A nanobody against a Flavobacteriaceae Hpt domain

The starting design was a nanobody of 117 residues, modelled against a largely helical surface of an Hpt domain-containing protein from an unclassified member of the Flavobacteriaceae. It rested there on CDR1, CDR3 and its amino terminus. No binding was measured, and all structures and outcomes described here are computed predictions.

Target sequence: MDTPNLNYIKELSDGDKKFEEKLLSVLKKEFPLELNSFLNNYQKKDYKKSAEDVHKLKHKISILGLVNGYRVATDFENELKLESDSLYESFMQIINQIKLFLKINPL

Starting nanobody: EVQLVESGGGLVQPGGSLRLSCVGSGRFFRASDLGWYRQAPGQEPEFLARITTSGSTSYADSVKGRFTISRDLAKSTVYLQMDYLKPEDTAVYYCNAFLPALSVEAWGQGTQVTVSS

Structure prediction before any mutation:
């Protein structure tokens, strides 16, 4: 089961706690902006722009250690490029896991 | 802090060549797009070259055809080969690592390149 975690961010930081906090801070700032962009474009049925937003979000999903979530996001991105969205609910389940994780870890 | 260390700068005559090296460490370096910038006194920093994590390269027009960026991932090193150097290339040259997933970057301390007769 995929569970959001900070292991990769800790690897990127290589033991530097200040850098770890900086990376998490940037993640907490960027994720809501990218998510809002996705929701707006998806609501407008602009699947090309939605795919661009998913592209950014899937890297955030990967940084939080969600290996299976990254695969789902990649497949959803590819669907959107082909004007299909069958994986929307699966993708949003991953997004909601991240939202909860970031709320619980306010740092 | 992420550490990037440039080397290979120095004094060279016009028309000469230099090869700059930048050694990084850790997964941040290997997960990043790598680039070179320069700054002459009293001027804004100038982008020179970038190599992405996939190996794609791009260059500023001012150096295209004269400068070549490359990397050795096993040595955690990015290079800038500078050929046909001109006095206008005199500047401090900086290595940059940019993590695309989080818009986070790190800079080296710079190495002086001086092109003079």
């Amino acid at each position: 089961m995929d569970t959001p975690n900070l292991n990769y961010i800790k690897e990127l930081s290589d033991g530097d706690k200040k850098f770890e906090e900086k990376l998490l801070s940037v993640l907490k700032k960027e994720f809501p902006l990218e998510l809002n962009s996705f929701l707006n474009n998806y609501q407008k049925k602009d699947y090309k722009k939605s795919a661009e937003d998913v592209h950014k979000l899937k890297h955030k999903i990967s940084i939080l250690g969600l290996v299976n979530g990254y695969r789902v996001a990649t497949d959803f991105e590819n669907e959107l490029k082909l004007e299909s969205d069958s994986l929307y609910e699966s993708f949003m389940q991953i997004i909601n896991q991240i939202k909860l994780f970031l709320k619980i870890n306010p740092l | 802090e992420v550490q990037l260390v440039e080397s290979g700068g120095g004094l060279v005559q016009p028309g000469g060549s230099l090869r700059l090296s930048c050694v990084g460490s850790g997964r941040f370096f290997r997960a990043s797009d790598l680039g070179w910038y320069r700054q002459a006194p009293g001027q804004e920093p100038e982008f020179l070259a970038r190599i992405t994590t996939s190996g794609s390269t791009s260059y500023a027009d001012s150096v295209k055809g004269r400068f070549t960026i490359s990397r050795d991932l096993a040595k955690s090193t990015v290079y800038l080969q500078m050929d046909y150097l001109k006095p206008e290339d005199t500047a401090v040259y900086y290595c940059n690592a940019f993590l695309p997933a989080l818009s986070v970057e790190a800079w080296g301390q710079g190495t002086q390149v001086t092109v003079s007769s």

Residues are numbered sequentially along each chain, without an antibody numbering scheme. In the nanobody's framework, Glu1 made a backbone hydrogen bond to target Asp16, despite their like charges, and Val2 lay against target Phe19. In CDR1, Arg27 formed a salt bridge with target Glu11 and leaned on Tyr8 and Leu12, while Phe28 met Phe19. From CDR3, Ala101, Leu102 and Val104 together covered target Phe19, Leu23, Val26, Leu27, Lys60 and Ile63. Ala101 also made a backbone hydrogen bond to Lys60, and Ser103 was hydrogen-bonded to Glu30. Each mutant was compared with the baseline, the best design up to that point.

The S103K change, in CDR3, produced a large predicted loss. Serine had been hydrogen-bonded to target Glu30, whereas the lysine mutant could not be placed on the target with confidence. Lysine complements glutamate in charge, but its long side chain may not have fitted where a small hydroxyl group did.

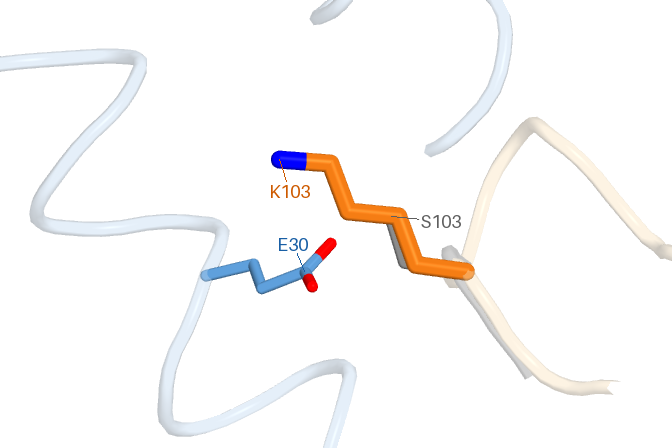
S103K beside target Glu30, with the old side chain in gray, the new one in orange and the target in blue. Throughout, dashed lines are the polar contacts of just the one model drawn; only those that persist from model to model count as bonds in the text.

Making the CDR1 change R30I left the prediction essentially unchanged. Neither arginine nor isoleucine kept a steady contact with the target, which probably explains why a charged side chain could be exchanged for a hydrophobic one. The baseline kept its arginine.

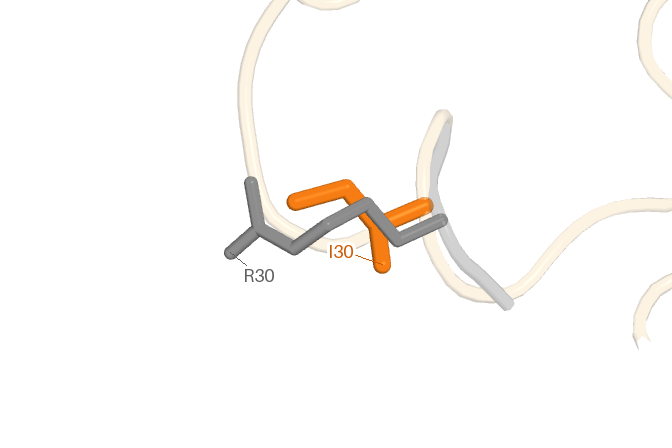
R30I, with no target residue near enough to be drawn.

With L102Y, in CDR3, the predicted loss was large. Leucine had nestled among target Leu23, Leu27, Lys60 and Ile63, and with tyrosine no reliable binding arrangement emerged. A rigid ring tipped with a hydroxyl group may have been both too bulky and too polar for this mostly aliphatic site.

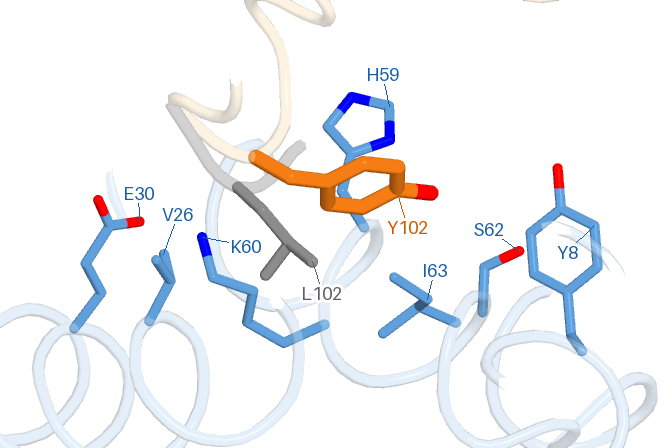
L102Y among target Tyr8, Val26, Glu30, His59, Lys60, Ser62 and Ile63.

The R27S mutant, in CDR1, showed neither a predicted gain nor a loss and was not adopted. Arginine's salt bridge to target Glu11 and its contact with Tyr8 disappeared, but serine formed a hydrogen bond to Glu11 and lay against both Glu11 and Leu12. A neutral hydrogen-bonding group apparently served as well as a positive charge.

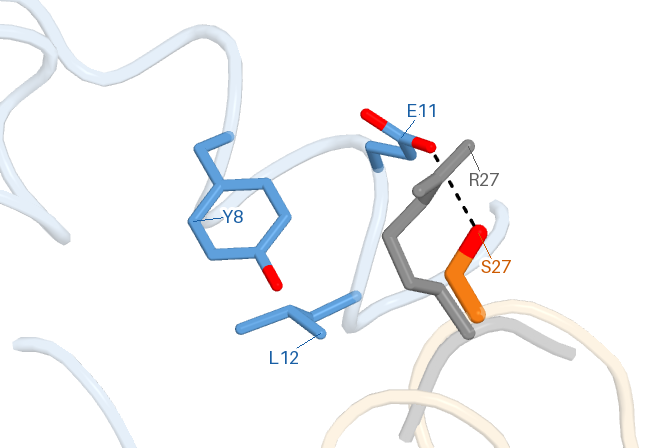
R27S with target Tyr8, Glu11 and Leu12.

A large predicted loss followed from S103N. Where serine had bonded to target Glu30, asparagine left the nanobody without a dependable placement. Its amide can donate hydrogen bonds, so that ability alone was evidently insufficient. Taken with the lysine mutant, this suggested a site with strict demands on size or geometry.

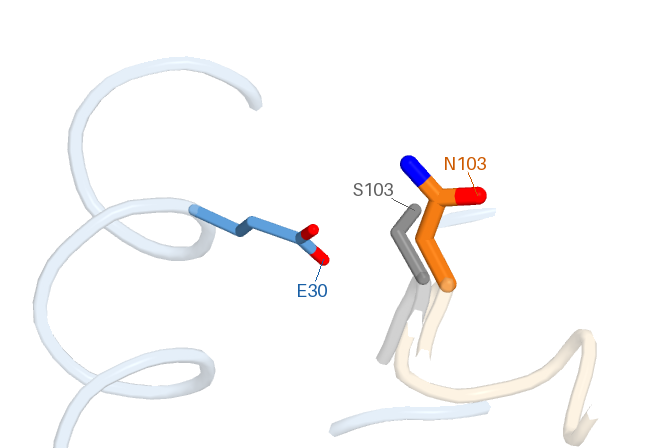
S103N next to target Glu30.

In CDR1, F28S came out as a large predicted loss. The phenylalanine ring had rested against target Phe19, and the serine mutant had no well-defined position on the target. Serine is small and polar and could offer little of the nonpolar surface that had presumably held this loop in place.

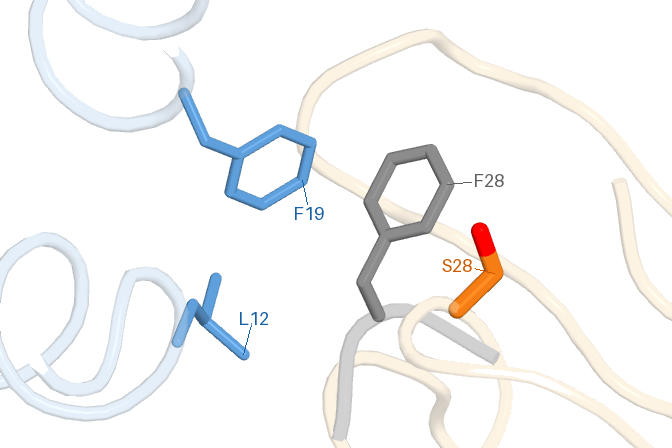
F28S with target Leu12 and Phe19.

For L102K, the predicted loss was large. Leucine's contacts with target Leu23, Leu27, Lys60 and Ile63 gave way to a complex too uncertain to interpret. Lysine would have brought a charge into a greasy site already bordered by positive Lys60, a plausible reason for the result.

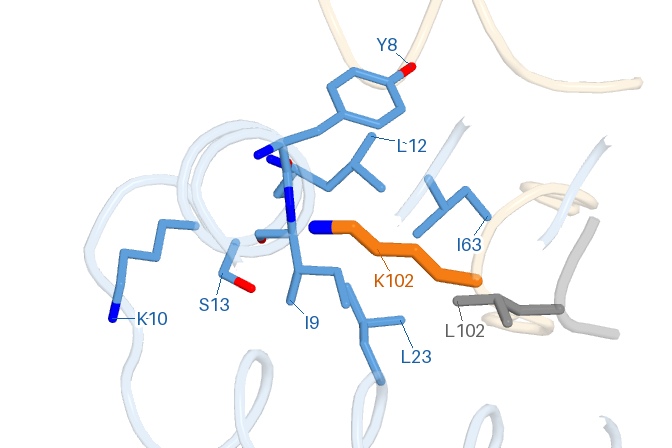
L102K, laid onto the earlier design's pose, with target Tyr8, Ile9, Lys10, Leu12, Ser13, Leu23 and Ile63.

The CDR1 change A31M gave a clear predicted loss. Alanine had only grazed target Tyr8 and Leu12. The longer methionine settled against Tyr8, and the nanobody's Phe28 picked up a contact with Leu12. These additions did not account for the loss, and showed that more contact need not mean a better design.

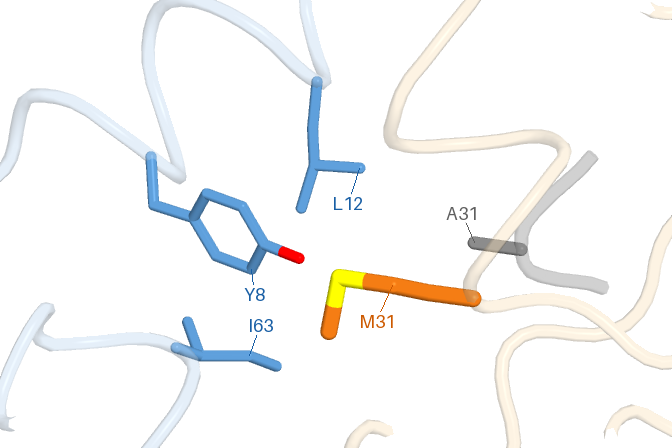
A31M near target Tyr8, Leu12 and Ile63.

F98R, near the start of CDR3, brought a clear predicted gain and became the baseline. Neither phenylalanine nor arginine touched the target consistently, but contacts further along the loop changed. Leu99 now met target Leu12, Ala101 reached His59, and Leu102 gained Val26 while losing Lys60. The benefit was therefore probably indirect, perhaps arising from the way the loop was presented.

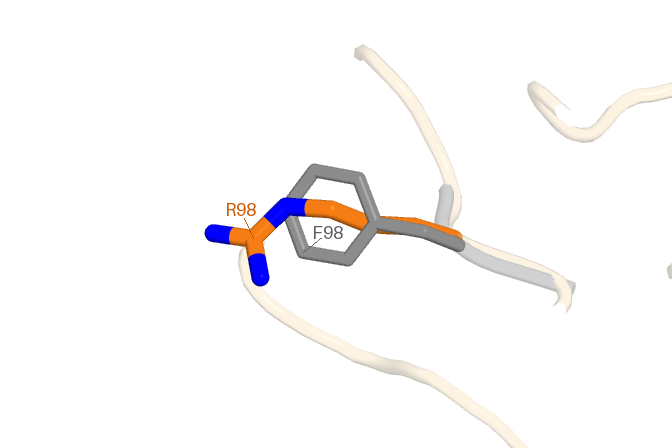
F98R, with no target residue close enough to be shown.

On this new baseline, R27E caused a large predicted loss. Arginine had paired with target Glu11 and lain against Leu12, whereas glutamate paired with Lys22 in a shifted complex. The nanobody's Phe28 gained a contact with Leu23 and its Arg30 formed a salt bridge with Asp16, but Glu1 and Val2 left Asp16 and Phe19. Since neutral serine had been tolerated, repulsion from Glu11 was a likelier cause than the missing positive charge.

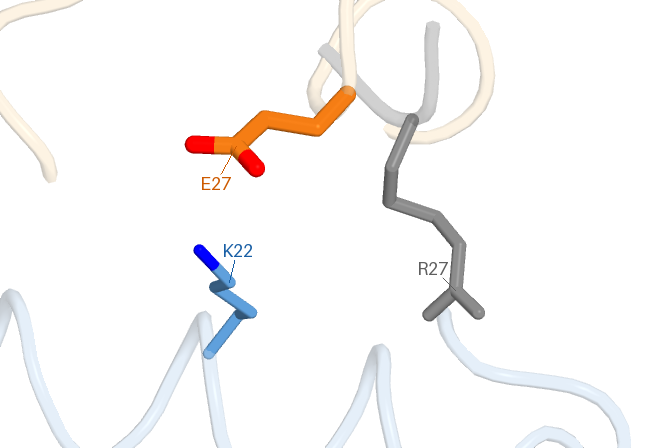
R27E with target Lys22, the old binder having been laid onto the new pose.

No appreciable predicted change came from F28Y, and phenylalanine was retained. Tyrosine lay against target Phe19 just as its predecessor had. Set beside the serine mutant, this implied that the ring was the useful feature and that an added hydroxyl group could be accommodated.

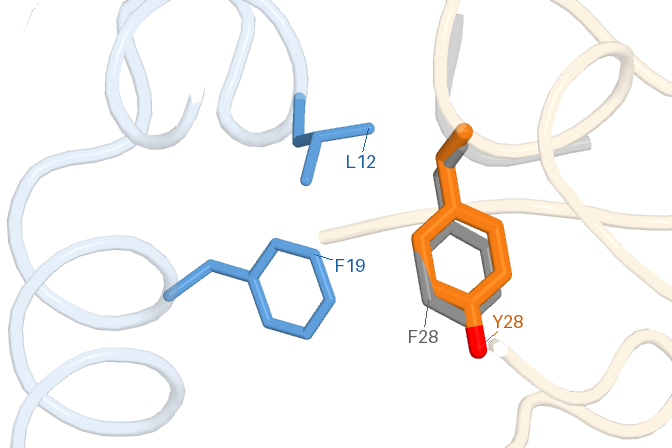
F28Y beside target Leu12 and Phe19.

The CDR3 mutant L99R showed a large predicted loss. Leucine had pressed against target Leu12, but arginine only brushed Tyr8, Leu12 and Ile63. Elsewhere, the nanobody's Arg27 gained a backbone hydrogen bond to Asp14, Leu102 regained Lys60, and Glu1 no longer had its charge close to Asp16. These adjustments seemingly could not offset a charged group facing a largely nonpolar surface.

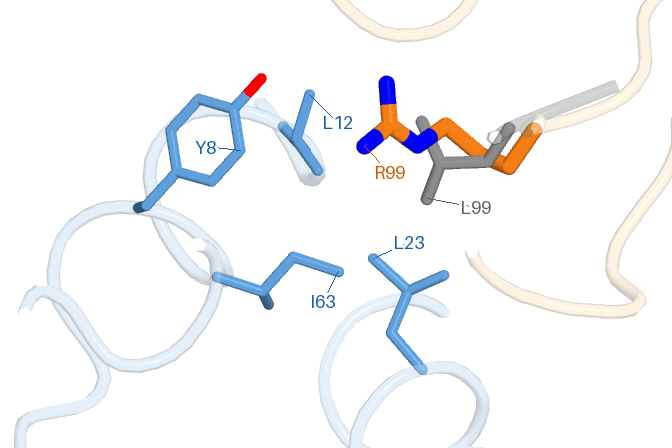
L99R with target Tyr8, Leu12, Leu23 and Ile63.

Introducing L102F led to a clear predicted loss. Leucine had touched target Leu23, Val26, Leu27 and Ile63. Phenylalanine kept Leu27 and Ile63 but exchanged the others for His59 and Lys60. The nanobody's Pro100 and Ala101 gained contacts with His59 and Lys56, respectively, while Glu1 left Asp16 and Leu99 left Leu12. The ring appeared to seat the loop differently, though at less cost than tyrosine had imposed on the starting design.

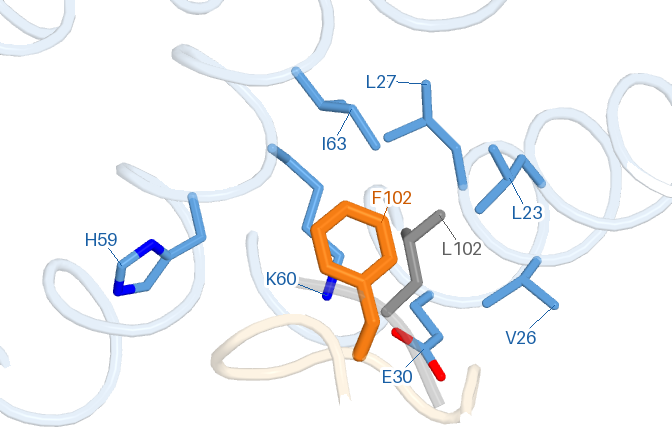
L102F among target Leu23, Val26, Leu27, Glu30, His59, Lys60 and Ile63.

The outcome for S103T was no predicted gain or loss, so serine stayed. In this baseline serine bonded to target Glu30 through both its backbone and its side chain, and threonine did the same. Unlike lysine and asparagine, threonine holds a hydroxyl group at the same distance from the backbone as serine does, which probably preserved the geometry.

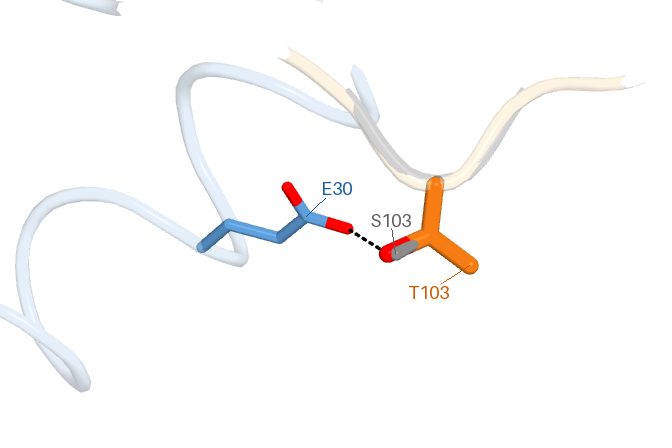
S103T next to target Glu30.

With A101G, in CDR3, there was a clear predicted gain, and the change joined F98R in the baseline. Glycine kept the backbone hydrogen bond to target Lys60 and gave up alanine's contact with His59. The charge of the nanobody's Glu1 also ceased to lie close to Asp16. Removing the methyl group may have eased crowding or allowed a more favorable backbone conformation, although the contacts did not establish the cause.

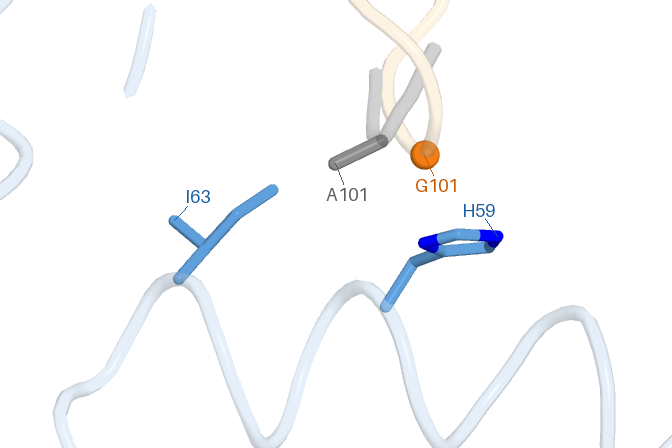
A101G with target His59 and Ile63.

L102F, made this time alongside Gly101, gave a clear predicted loss. Leucine had lain against target Val26, Leu27 and Ile63, and phenylalanine traded Val26 for His59 and Lys60. Similar results on both backgrounds suggested that the ring itself suited the site poorly, even with a more flexible neighbor.

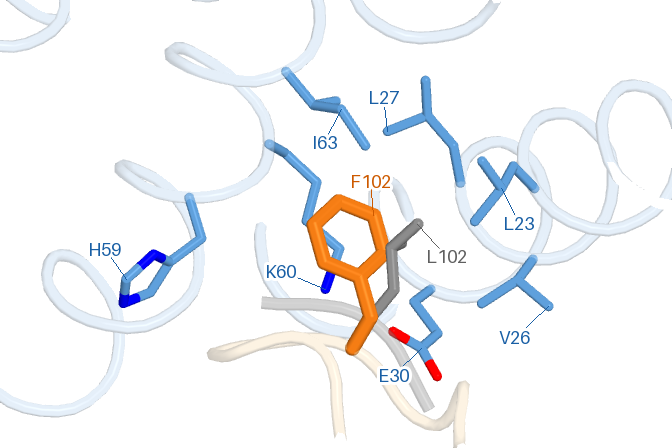
L102F with target Leu23, Val26, Leu27, Glu30, His59, Lys60 and Ile63.

A clear predicted loss accompanied L99E. Glutamate formed a hydrogen bond to target Tyr8 in place of leucine's contact with Leu12, and the nanobody's Arg27 lost its contact with Tyr8. Because both a positive and a negative side chain had fared worse than leucine, nonpolar contact seemed to be what this position needed.

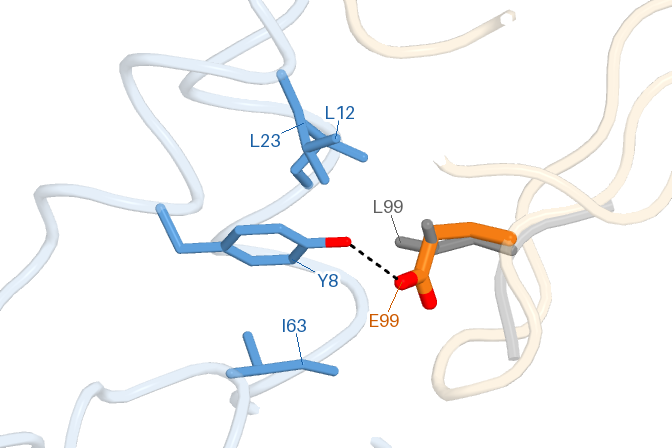
L99E near target Tyr8, Leu12, Leu23 and Ile63.

The L102G change resulted in a large predicted loss. Leucine's contacts with target Val26, Leu27 and Ile63 vanished, and glycine only skimmed Glu30 and Lys60. The nanobody's Glu1 also lost its backbone hydrogen bond to Asp16. Having no side chain, glycine presumably left the hydrophobic site unfilled.

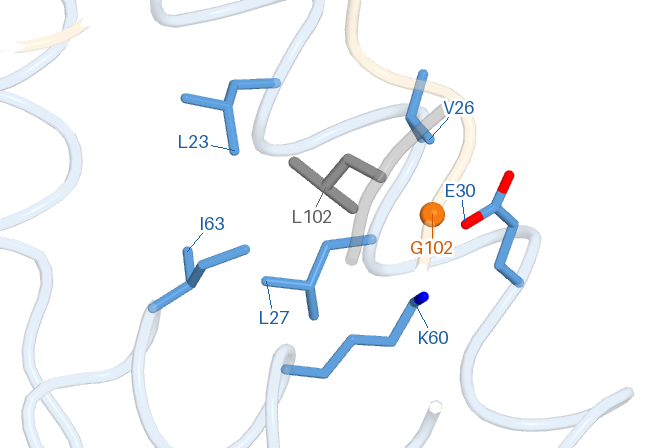
L102G with target Leu23, Val26, Leu27, Glu30, Lys60 and Ile63.

The best design overall carried F98R and A101G. It represented a large predicted gain over the starting nanobody, and its interface was modelled with moderate confidence.

Final nanobody: EVQLVESGGGLVQPGGSLRLSCVGSGRFFRASDLGWYRQAPGQEPEFLARITTSGSTSYADSVKGRFTISRDLAKSTVYLQMDYLKPEDTAVYYCNARLPGLSVEAWGQGTQVTVSS

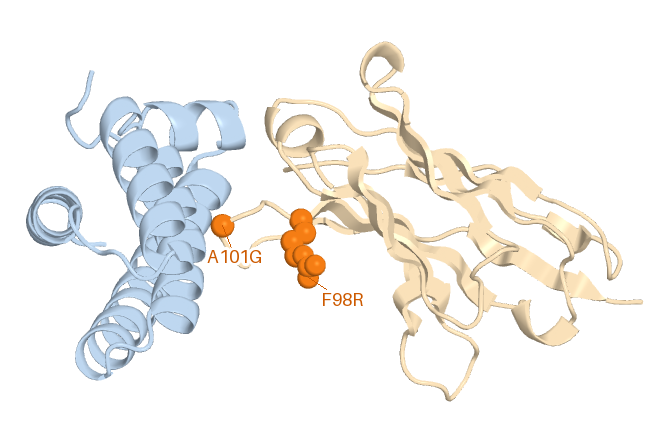
The final complex, with the target in pale blue, the binder in pale orange and the side chains that differ from the start as orange spheres.

The predictions favored a binder that covered the target's hydrophobic surface with side chains of well-matched shape. Nanobody position 102, against target Val26, Leu27 and Ile63, did best with leucine, and aromatic rings, lysine and glycine all brought predicted losses. Position 99 favored leucine over either charge beside target Leu12. Position 28 accepted phenylalanine or tyrosine against target Phe19, but not serine. The nanobody's Val2 and Val104 also covered Phe19, although neither was varied.

Among the polar contacts, the predictions favored serine or threonine at position 103 for target Glu30, and arginine or serine at position 27 for target Glu11. Glycine was preferred to alanine at 101, where the backbone bonded to target Lys60, and arginine to phenylalanine at 98, which had no steady target contact. Apart from the unsuitable replacements at 28, 99 and 102, the changes to avoid were lysine or asparagine at 103, a negative charge at 27 and the added bulk of methionine at 31.